Interviewer: The target is a carrier domain-containing protein from Colwelliaceae, possibly just one domain of it: MTSVQSSEQVSAQTTAQLIKLLIAIIPNYDESFWHAETELFGAIAEFDSMTLVTLIGEMEESFDITLDDDDISAENFASVASLTELVLERS

The starting design is a 90-residue minibinder: RRRRRRLSRRRIRRALVRRARRFEAVFRLMDPDIGPDITRFLRAVADGGDGDLAELERVRDRILAKAKGSVRDQLRRSLDRIIDALRALQ

Folding the sequences together gives this model.
Amino acid sequence: MTSVQSSEQVSAQTTAQLIKLLIAIIPNYDESFWHAETELFGAIAEFDSMTLVTLIGEMEESFDITLDDDDISAENFASVASLTELVLERS
Amino acid sequence: RRRRRRLSRRRIRRALVRRARRFEAVFRLMDPDIGPDITRFLRAVADGGDGDLAELERVRDRILAKAKGSVRDQLRRSLDRIIDALRALQ
């Protein structure tokens, strides 16, 4: 019998998958740069408008979720952690 | 079999409207100088079944005149893809 994953396990898996997306989208930084607390919006120059459009599309596809207009905010895209919470809320 | 074409057209249009809405939300947040033109583009896409493709092209050109560098190049490709898809639906 397969046990149900804990919320902490699901959160860590979501964070890891988000980091994989970010590495692919922003190849300017090595893997050691990315972690759960890494800041995004307003913190790195590579996080421009088209990068955000691309990231949103990849998030929707990878996690099979839908982000609406109110989800696209400075607060939600502030860090890897805030993105993780957004994905979990929309899952 | 032919009813699948009608359903595909409606599904495609919804995807195009959603893509345009995504651009609007992103640019409203990150580049407010371009935001109003994206809003106009979104409205024209939403009207696209009976809409004026020439209006979409004019709004695209206005958007691209304000965009810079690699953002402009990527945005051009994306907006052209939307316009081409709408043209194919007519």
């Amino acid at each position: 019998m397969t046990s149900v994953q804990s919320s902490e396990q699901v959160s860590a898996q979501t964070t890891a998958q988000l980091i994989k997306l970010l590495i692919a989208i922003i190849p300017n930084y090595d893997e050691s740069f990315w972690h759960a607390e890494t800041e995004l919006f307003g913190a790195i120059a590579e996080f421009d408008s088209m990068t955000l459009v691309t990231l949103i599309g990849e998030m929707e596809e990878s996690f099979d979720i839908t982000l609406d207009d109110d989800d696209i905010s400075a607060e939600n895209f502030a860090s890897v952690a805030s993105l993780t919470e957004l994905v979990l809320e929309r899952s | 079999r032919r009813r699948r074409r009608r359903l595909s057209r409606r599904r495609i249009r919804r995807a195009l409207v959603r893509r345009a809405r995504r651009f609007e939300a992103v640019f409203r947040l990150m580049d407010p100088d371009i935001g109003p033109d994206i809003t106009r583009f979104l409205r024209a896409v939403a009207d696209g079944g009976d809409g004026d493709l020439a209006e979409l092209e004019r709004v695209r050109d206005r958007i691209l005149a304000k965009a810079k560098g690699s953002v402009r190049d990527q945005l051009r490709r994306s907006l052209d893809r939307i316009i081409d898809a709408l043209r194919a639906l007519q």

Where do they meet?

Designer: Binder helices 1 and 4 cover a largely hydrophobic target patch formed by F41, M50, L52, V53, I56 and I72, bordered by acidic D48, E60 and D69. Every structure and binding effect here is computed, not measured. Each candidate is compared with the reference, the best design so far.

Interviewer: Is the L29→V variant predicted to bind more strongly than the starting design?

Designer: No, more weakly. Binder L29, in helix 1, rests against target F41, I72 and S73. Valine keeps those neighbours and adds target A74, so lost contacts don't explain it. Leucine's longer shape may simply fit better.

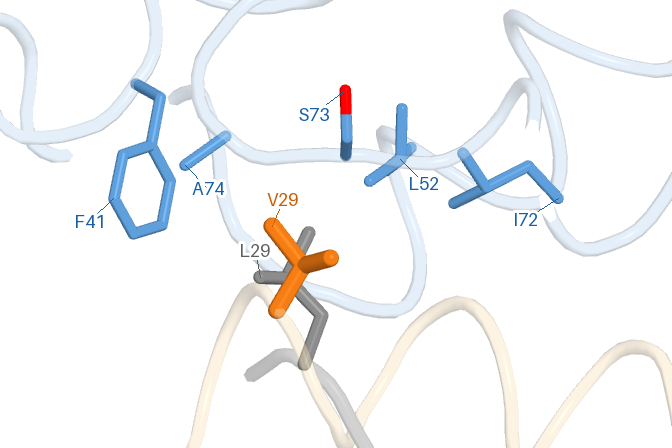
L29→V beside target F41, I72, S73 and A74, with the old side chain gray, the new one orange and target residues blue. The close-ups each come from a single predicted structure, whose polar contacts are dashed; only those that persist from model to model count as bonds in the text.

Interviewer: Would R22→A be a step backward?

Designer: Yes, predicted binding worsens. This helix 1 arginine lies against target I56 and forms a salt bridge with E60. Alanine only grazes target V53 and I56, and binder A25 and V71 also lose contacts. Either the lost packing or the lost charge could be responsible.

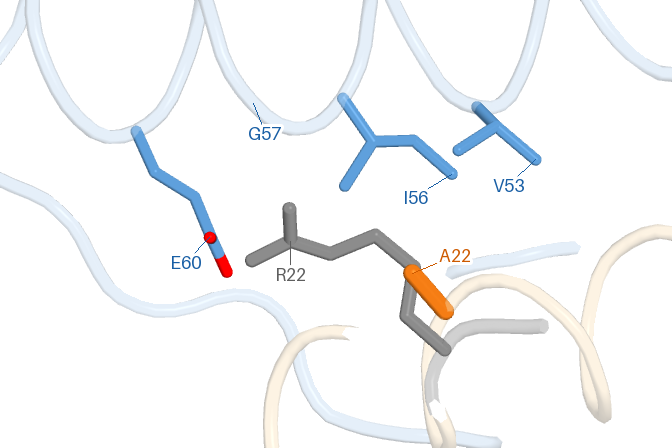
R22→A near target V53, I56 and E60.

Interviewer: Rank Q74→R against the reference: which is expected to bind more strongly?

Designer: The variant, which becomes the reference. The helix 4 glutamine only leans on target M50. Arginine keeps that contact, pairs with target D48 and hydrogen-bonds to T51. Its long, positively tipped side chain seems to suit a methionine beside an acid.

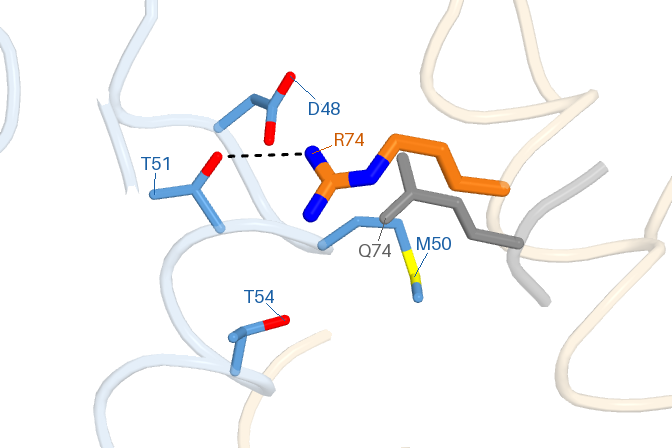
Q74→R with target D48, M50 and T51.

Interviewer: Evaluate R18→M/A25→I/F27→M: better, worse or equivalent?

Designer: A far worse binder in the prediction, with no reliable placement on the target. In the reference, these helix 1 residues each have a role: R18 pairs with target E60, A25 meets D69 and I72, and F27 covers S49 and M50. A charge, a small side chain and an aromatic ring go together, so none can be singled out.

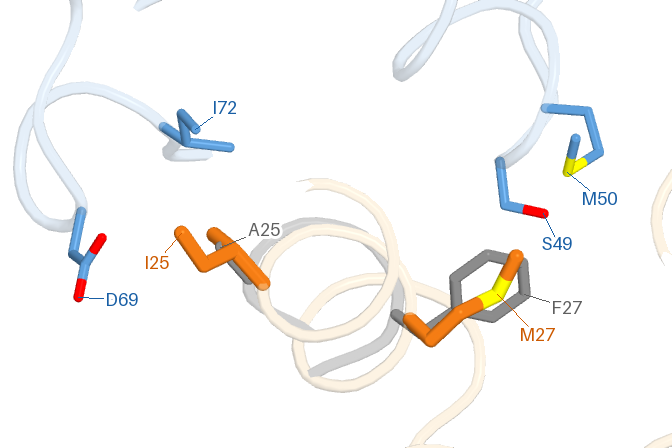
A25→I and F27→M near target S49, M50, D69 and I72.

Interviewer: Is V26→M/M30→V predicted to gain affinity?

Designer: No, it loses a great deal, and the docking becomes uncertain. On helix 1, V26 sits against target S49, L52 and V53, while M30 reaches F41, D48, S49 and L52. The swap preserves composition, which suggests that where the long and short side chains sit matters.

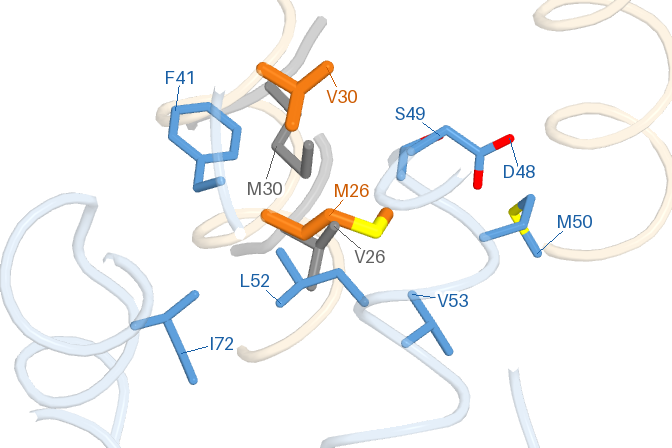
V26→M and M30→V among target F41, S49, L52 and V53.

Interviewer: Give a verdict on F23→M/A25→Y/V71→K: tighter, looser or the same?

Designer: Much looser, as modelled. In helix 1, methionine at 23 keeps target V53 but loses M50, while tyrosine at 25 adds a hydrogen bond to target D69. In helix 4, V71 nestles against target D48 and M50, which lysine merely brushes. Poorer coverage of M50 may contribute, but no substitution is isolated.

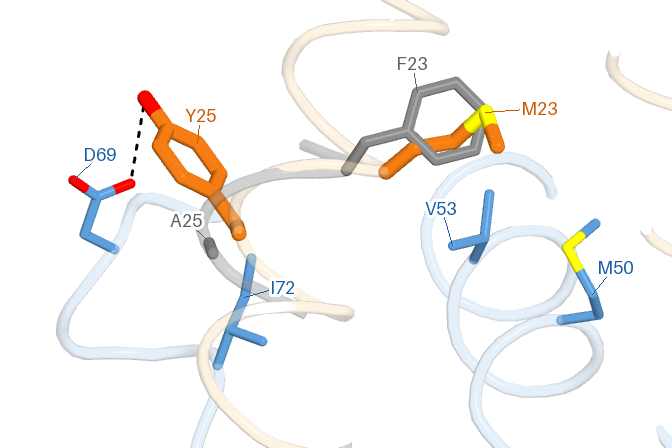
A25→Y and F23→M with target M50, V53, D69 and I72.

Interviewer: Is R18→H/D31→Y/R74→M expected to be a stronger binder than the reference?

Designer: No, far weaker, and no dependable complex emerges. It removes the arginines that pair with target E60 and D48, plus the loop aspartate that hydrogen-bonds to target S49. Losing so much polar anchoring is a plausible cause, though each share is unknown.

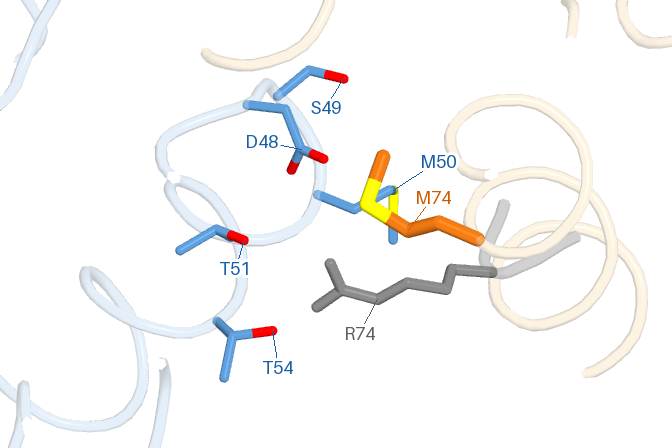
R74→M, laid onto the earlier design's pose, near target D48, M50 and T51.

Interviewer: Would R28→L/L29→G be a step backward?

Designer: Yes, a large predicted one, leaving the binder's position unresolved. R28 hardly reaches target D69, whereas L29 covers F41, I72 and S73. Glycine removes that side chain and tends to destabilize helices, so I suspect it, without being able to clear R28→L.

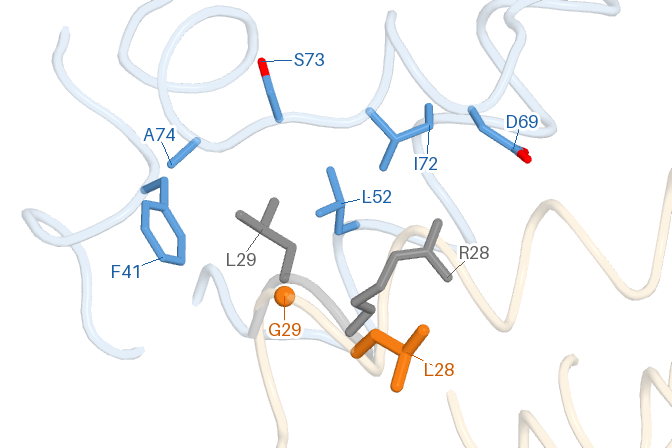
L29→G and R28→L near target F41, D69, I72 and S73.

Interviewer: Rank L29→H against the reference.

Designer: The reference is predicted to bind far more strongly; the variant has no trustworthy docking. A flat, polar ring probably sits poorly by target F41 and I72. Taken with the valine result, this suggests the spot wants both leucine's hydrophobicity and its shape.

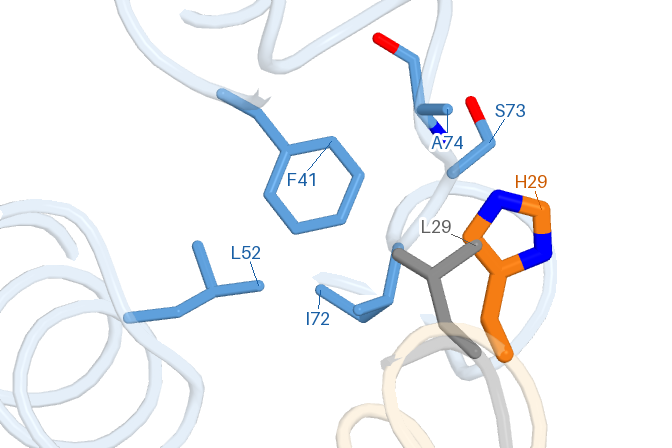
L29→H beside target F41, L52, I72 and S73.

Interviewer: Evaluate R6→E/R18→H/R22→V.

Designer: A better binder by prediction, so all three are carried forward. Binder position 6 has no lasting target contact either way. H18 lies against target E60 and hydrogen-bonds to it, while V22 keeps the packing on target I56. Both salt bridges to E60 go, so they appear dispensable in this combination, and alanine at 22 may have been too small. The credit can't be divided.

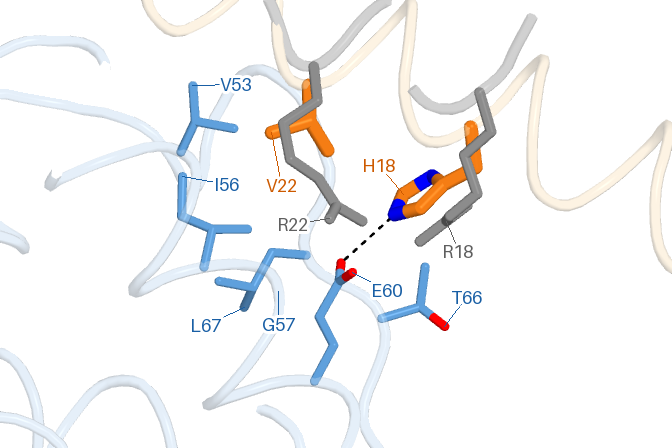
R18→H and R22→V near target V53, I56 and E60.

Interviewer: Is V26→L expected to raise affinity?

Designer: No, it reduces it sharply, and the binder finds no convincing position. Valine fits against target S49, L52 and V53. Leucine is just one carbon larger, so the space is probably tight, consistent with the earlier candidate carrying methionine here.

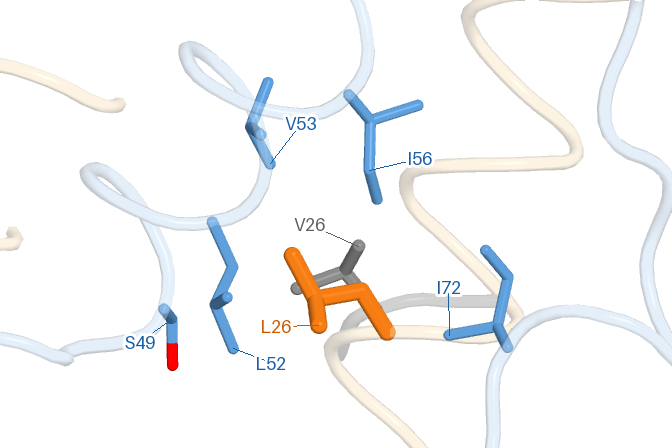
V26→L against target S49, L52 and V53.

Interviewer: Your verdict on R1→S/V59→A?

Designer: Tighter in the model, making it the new reference. Neither binder position, at the N-terminus or in helix 3, touches the target consistently before or after. The contacts don't explain this gain.

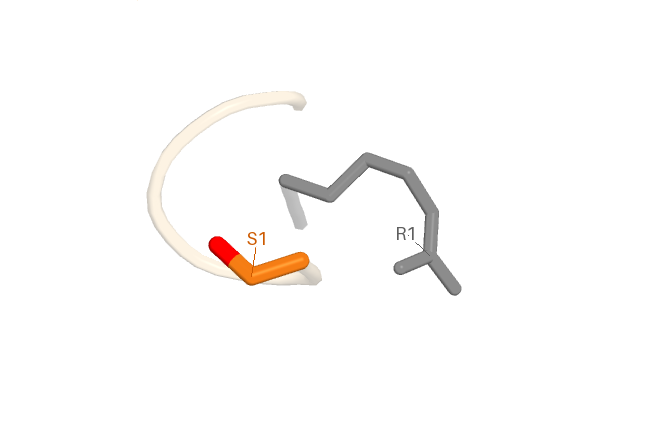
R1→S, with the old binder laid onto the new pose and no target residue close enough to draw.

Interviewer: Is A25→G/L29→E/R74→L a stronger binder than the reference?

Designer: No, it is predicted to be far weaker, with no credible binding arrangement. Glycine removes the methyl touching target I72, glutamate brings charge to the spot beside target F41, and leucine cannot pair with target D48. Any of these could hurt.

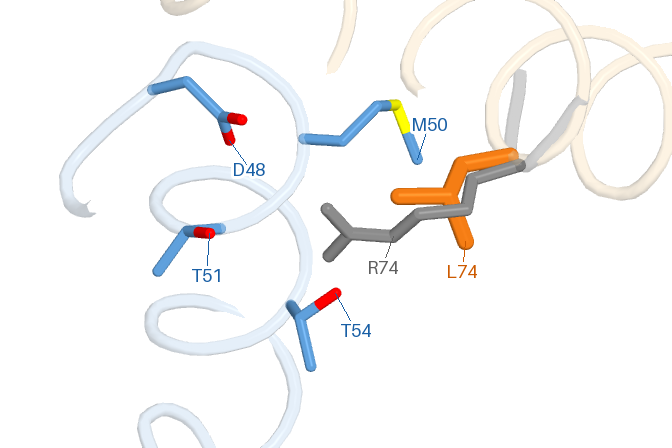
R74→L, laid onto the earlier design's pose, near target D48, M50 and T51.

Interviewer: Would F23→W be a step backward?

Designer: Yes, computed binding worsens. Both rings lie against target M50 and V53, so the contacts offer no explanation. The larger tryptophan may be harder to accommodate.

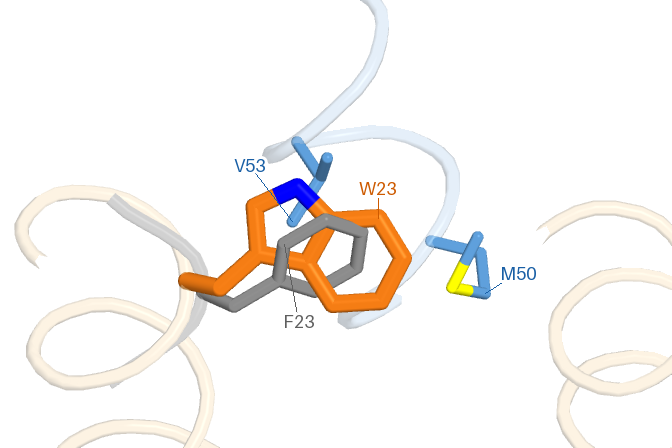
F23→W with target M50 and V53.

Interviewer: Rank A25→F against the reference.

Designer: The reference is expected to bind more strongly. Alanine touches target I72, and phenylalanine extends to target D68 and D69 as well. That wider reach puts a nonpolar ring beside acids, or may just crowd the interface.

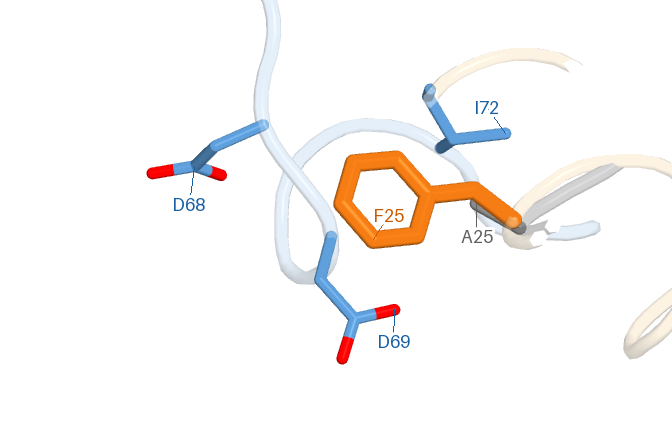
A25→F near target D68, D69 and I72.

Interviewer: Evaluate R28→K.

Designer: Equivalent in the prediction, so arginine stays. Neither side chain holds a steady contact with the target, and the positive charge is preserved.

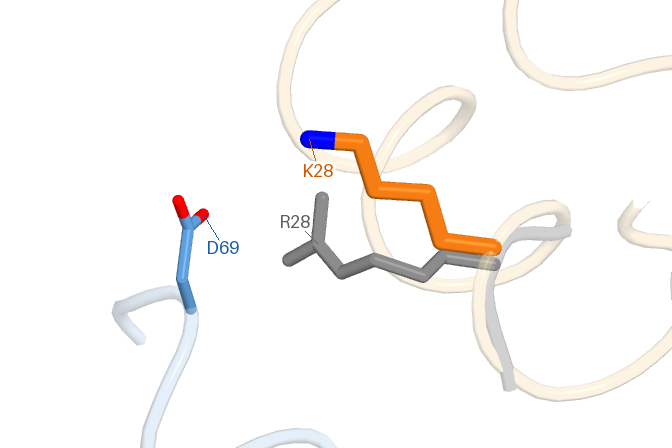
R28→K near target D69.

Interviewer: Is R74→F a gain-of-affinity substitution?

Designer: No, predicted affinity falls. Phenylalanine rests on target M50 and V53, but gives up the salt bridge to D48 and a hydrogen bond to M50's backbone. Binder F23, F27 and L75 also lose touch with M50. Hydrophobic bulk apparently cannot replace arginine's polar tip.

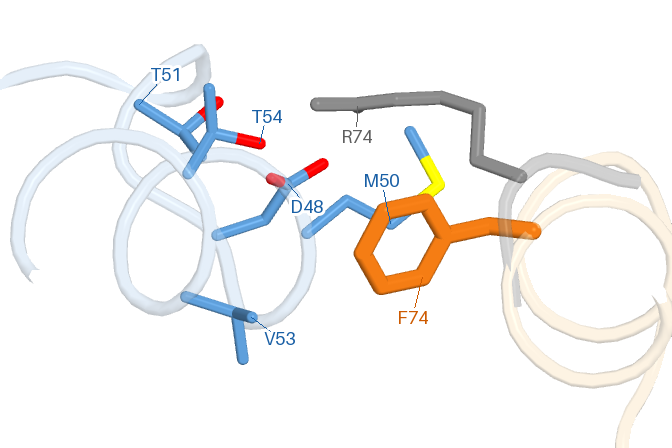
R74→F with target D48, M50 and V53.

Interviewer: And F23→I: tighter, looser or the same?

Designer: Tighter, as modelled, and it is kept. Isoleucine retains target V53 and lets go of M50, while binder R74 gains a hydrogen bond to target T54. Binder E24 comes near the like-charged target D69, a possible cost. A compact side chain may let the helices settle better. Methionine here also lost M50, so that loss alone probably doesn't explain the earlier candidate's drop.

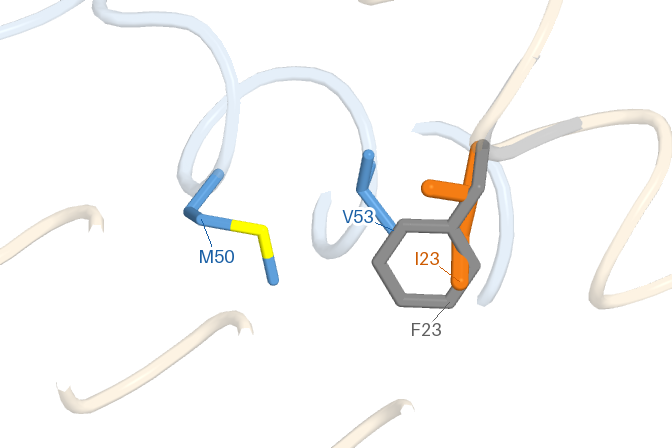
F23→I with target M50 and V53.

Interviewer: Which design is best overall?

Designer: The one carrying R1→S/R6→E/R18→H/R22→V/F23→I/V59→A/Q74→R. It has a confidently modelled interface and is predicted to bind far better than the start.

Its sequence is: SRRRRELSRRRIRRALVHRARVIEAVFRLMDPDIGPDITRFLRAVADGGDGDLAELERARDRILAKAKGSVRDRLRRSLDRIIDALRALQ

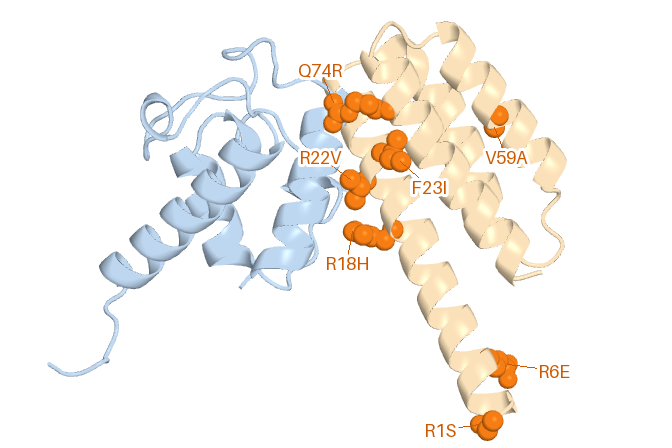
The whole final complex, with the target pale blue, the binder pale orange and side chains that differ from the start as orange spheres.

Interviewer: What does this target want from a binder?

Designer: The predictions favor a closely fitted hydrophobic face on helix 1: valine at 26 against target L52 and V53, leucine at 29 against F41 and I72, isoleucine at 23 on V53, and a small alanine at 25 by I72. Binder F27 and M30 complete that face, though neither is changed alone, and V22 covers target I56.

At the edges, they favor arginine at binder position 74, pairing with target D48 while lying across M50, and they accept histidine at 18 as the partner for target E60.

They disfavor extra bulk at binder positions 23, 25 and 26, shorter or polar residues at 29, trimming 22 to alanine, and nonpolar replacements for R74. Touching more target residues is no help in itself; what seems to count is a side chain whose size and chemistry match its spot.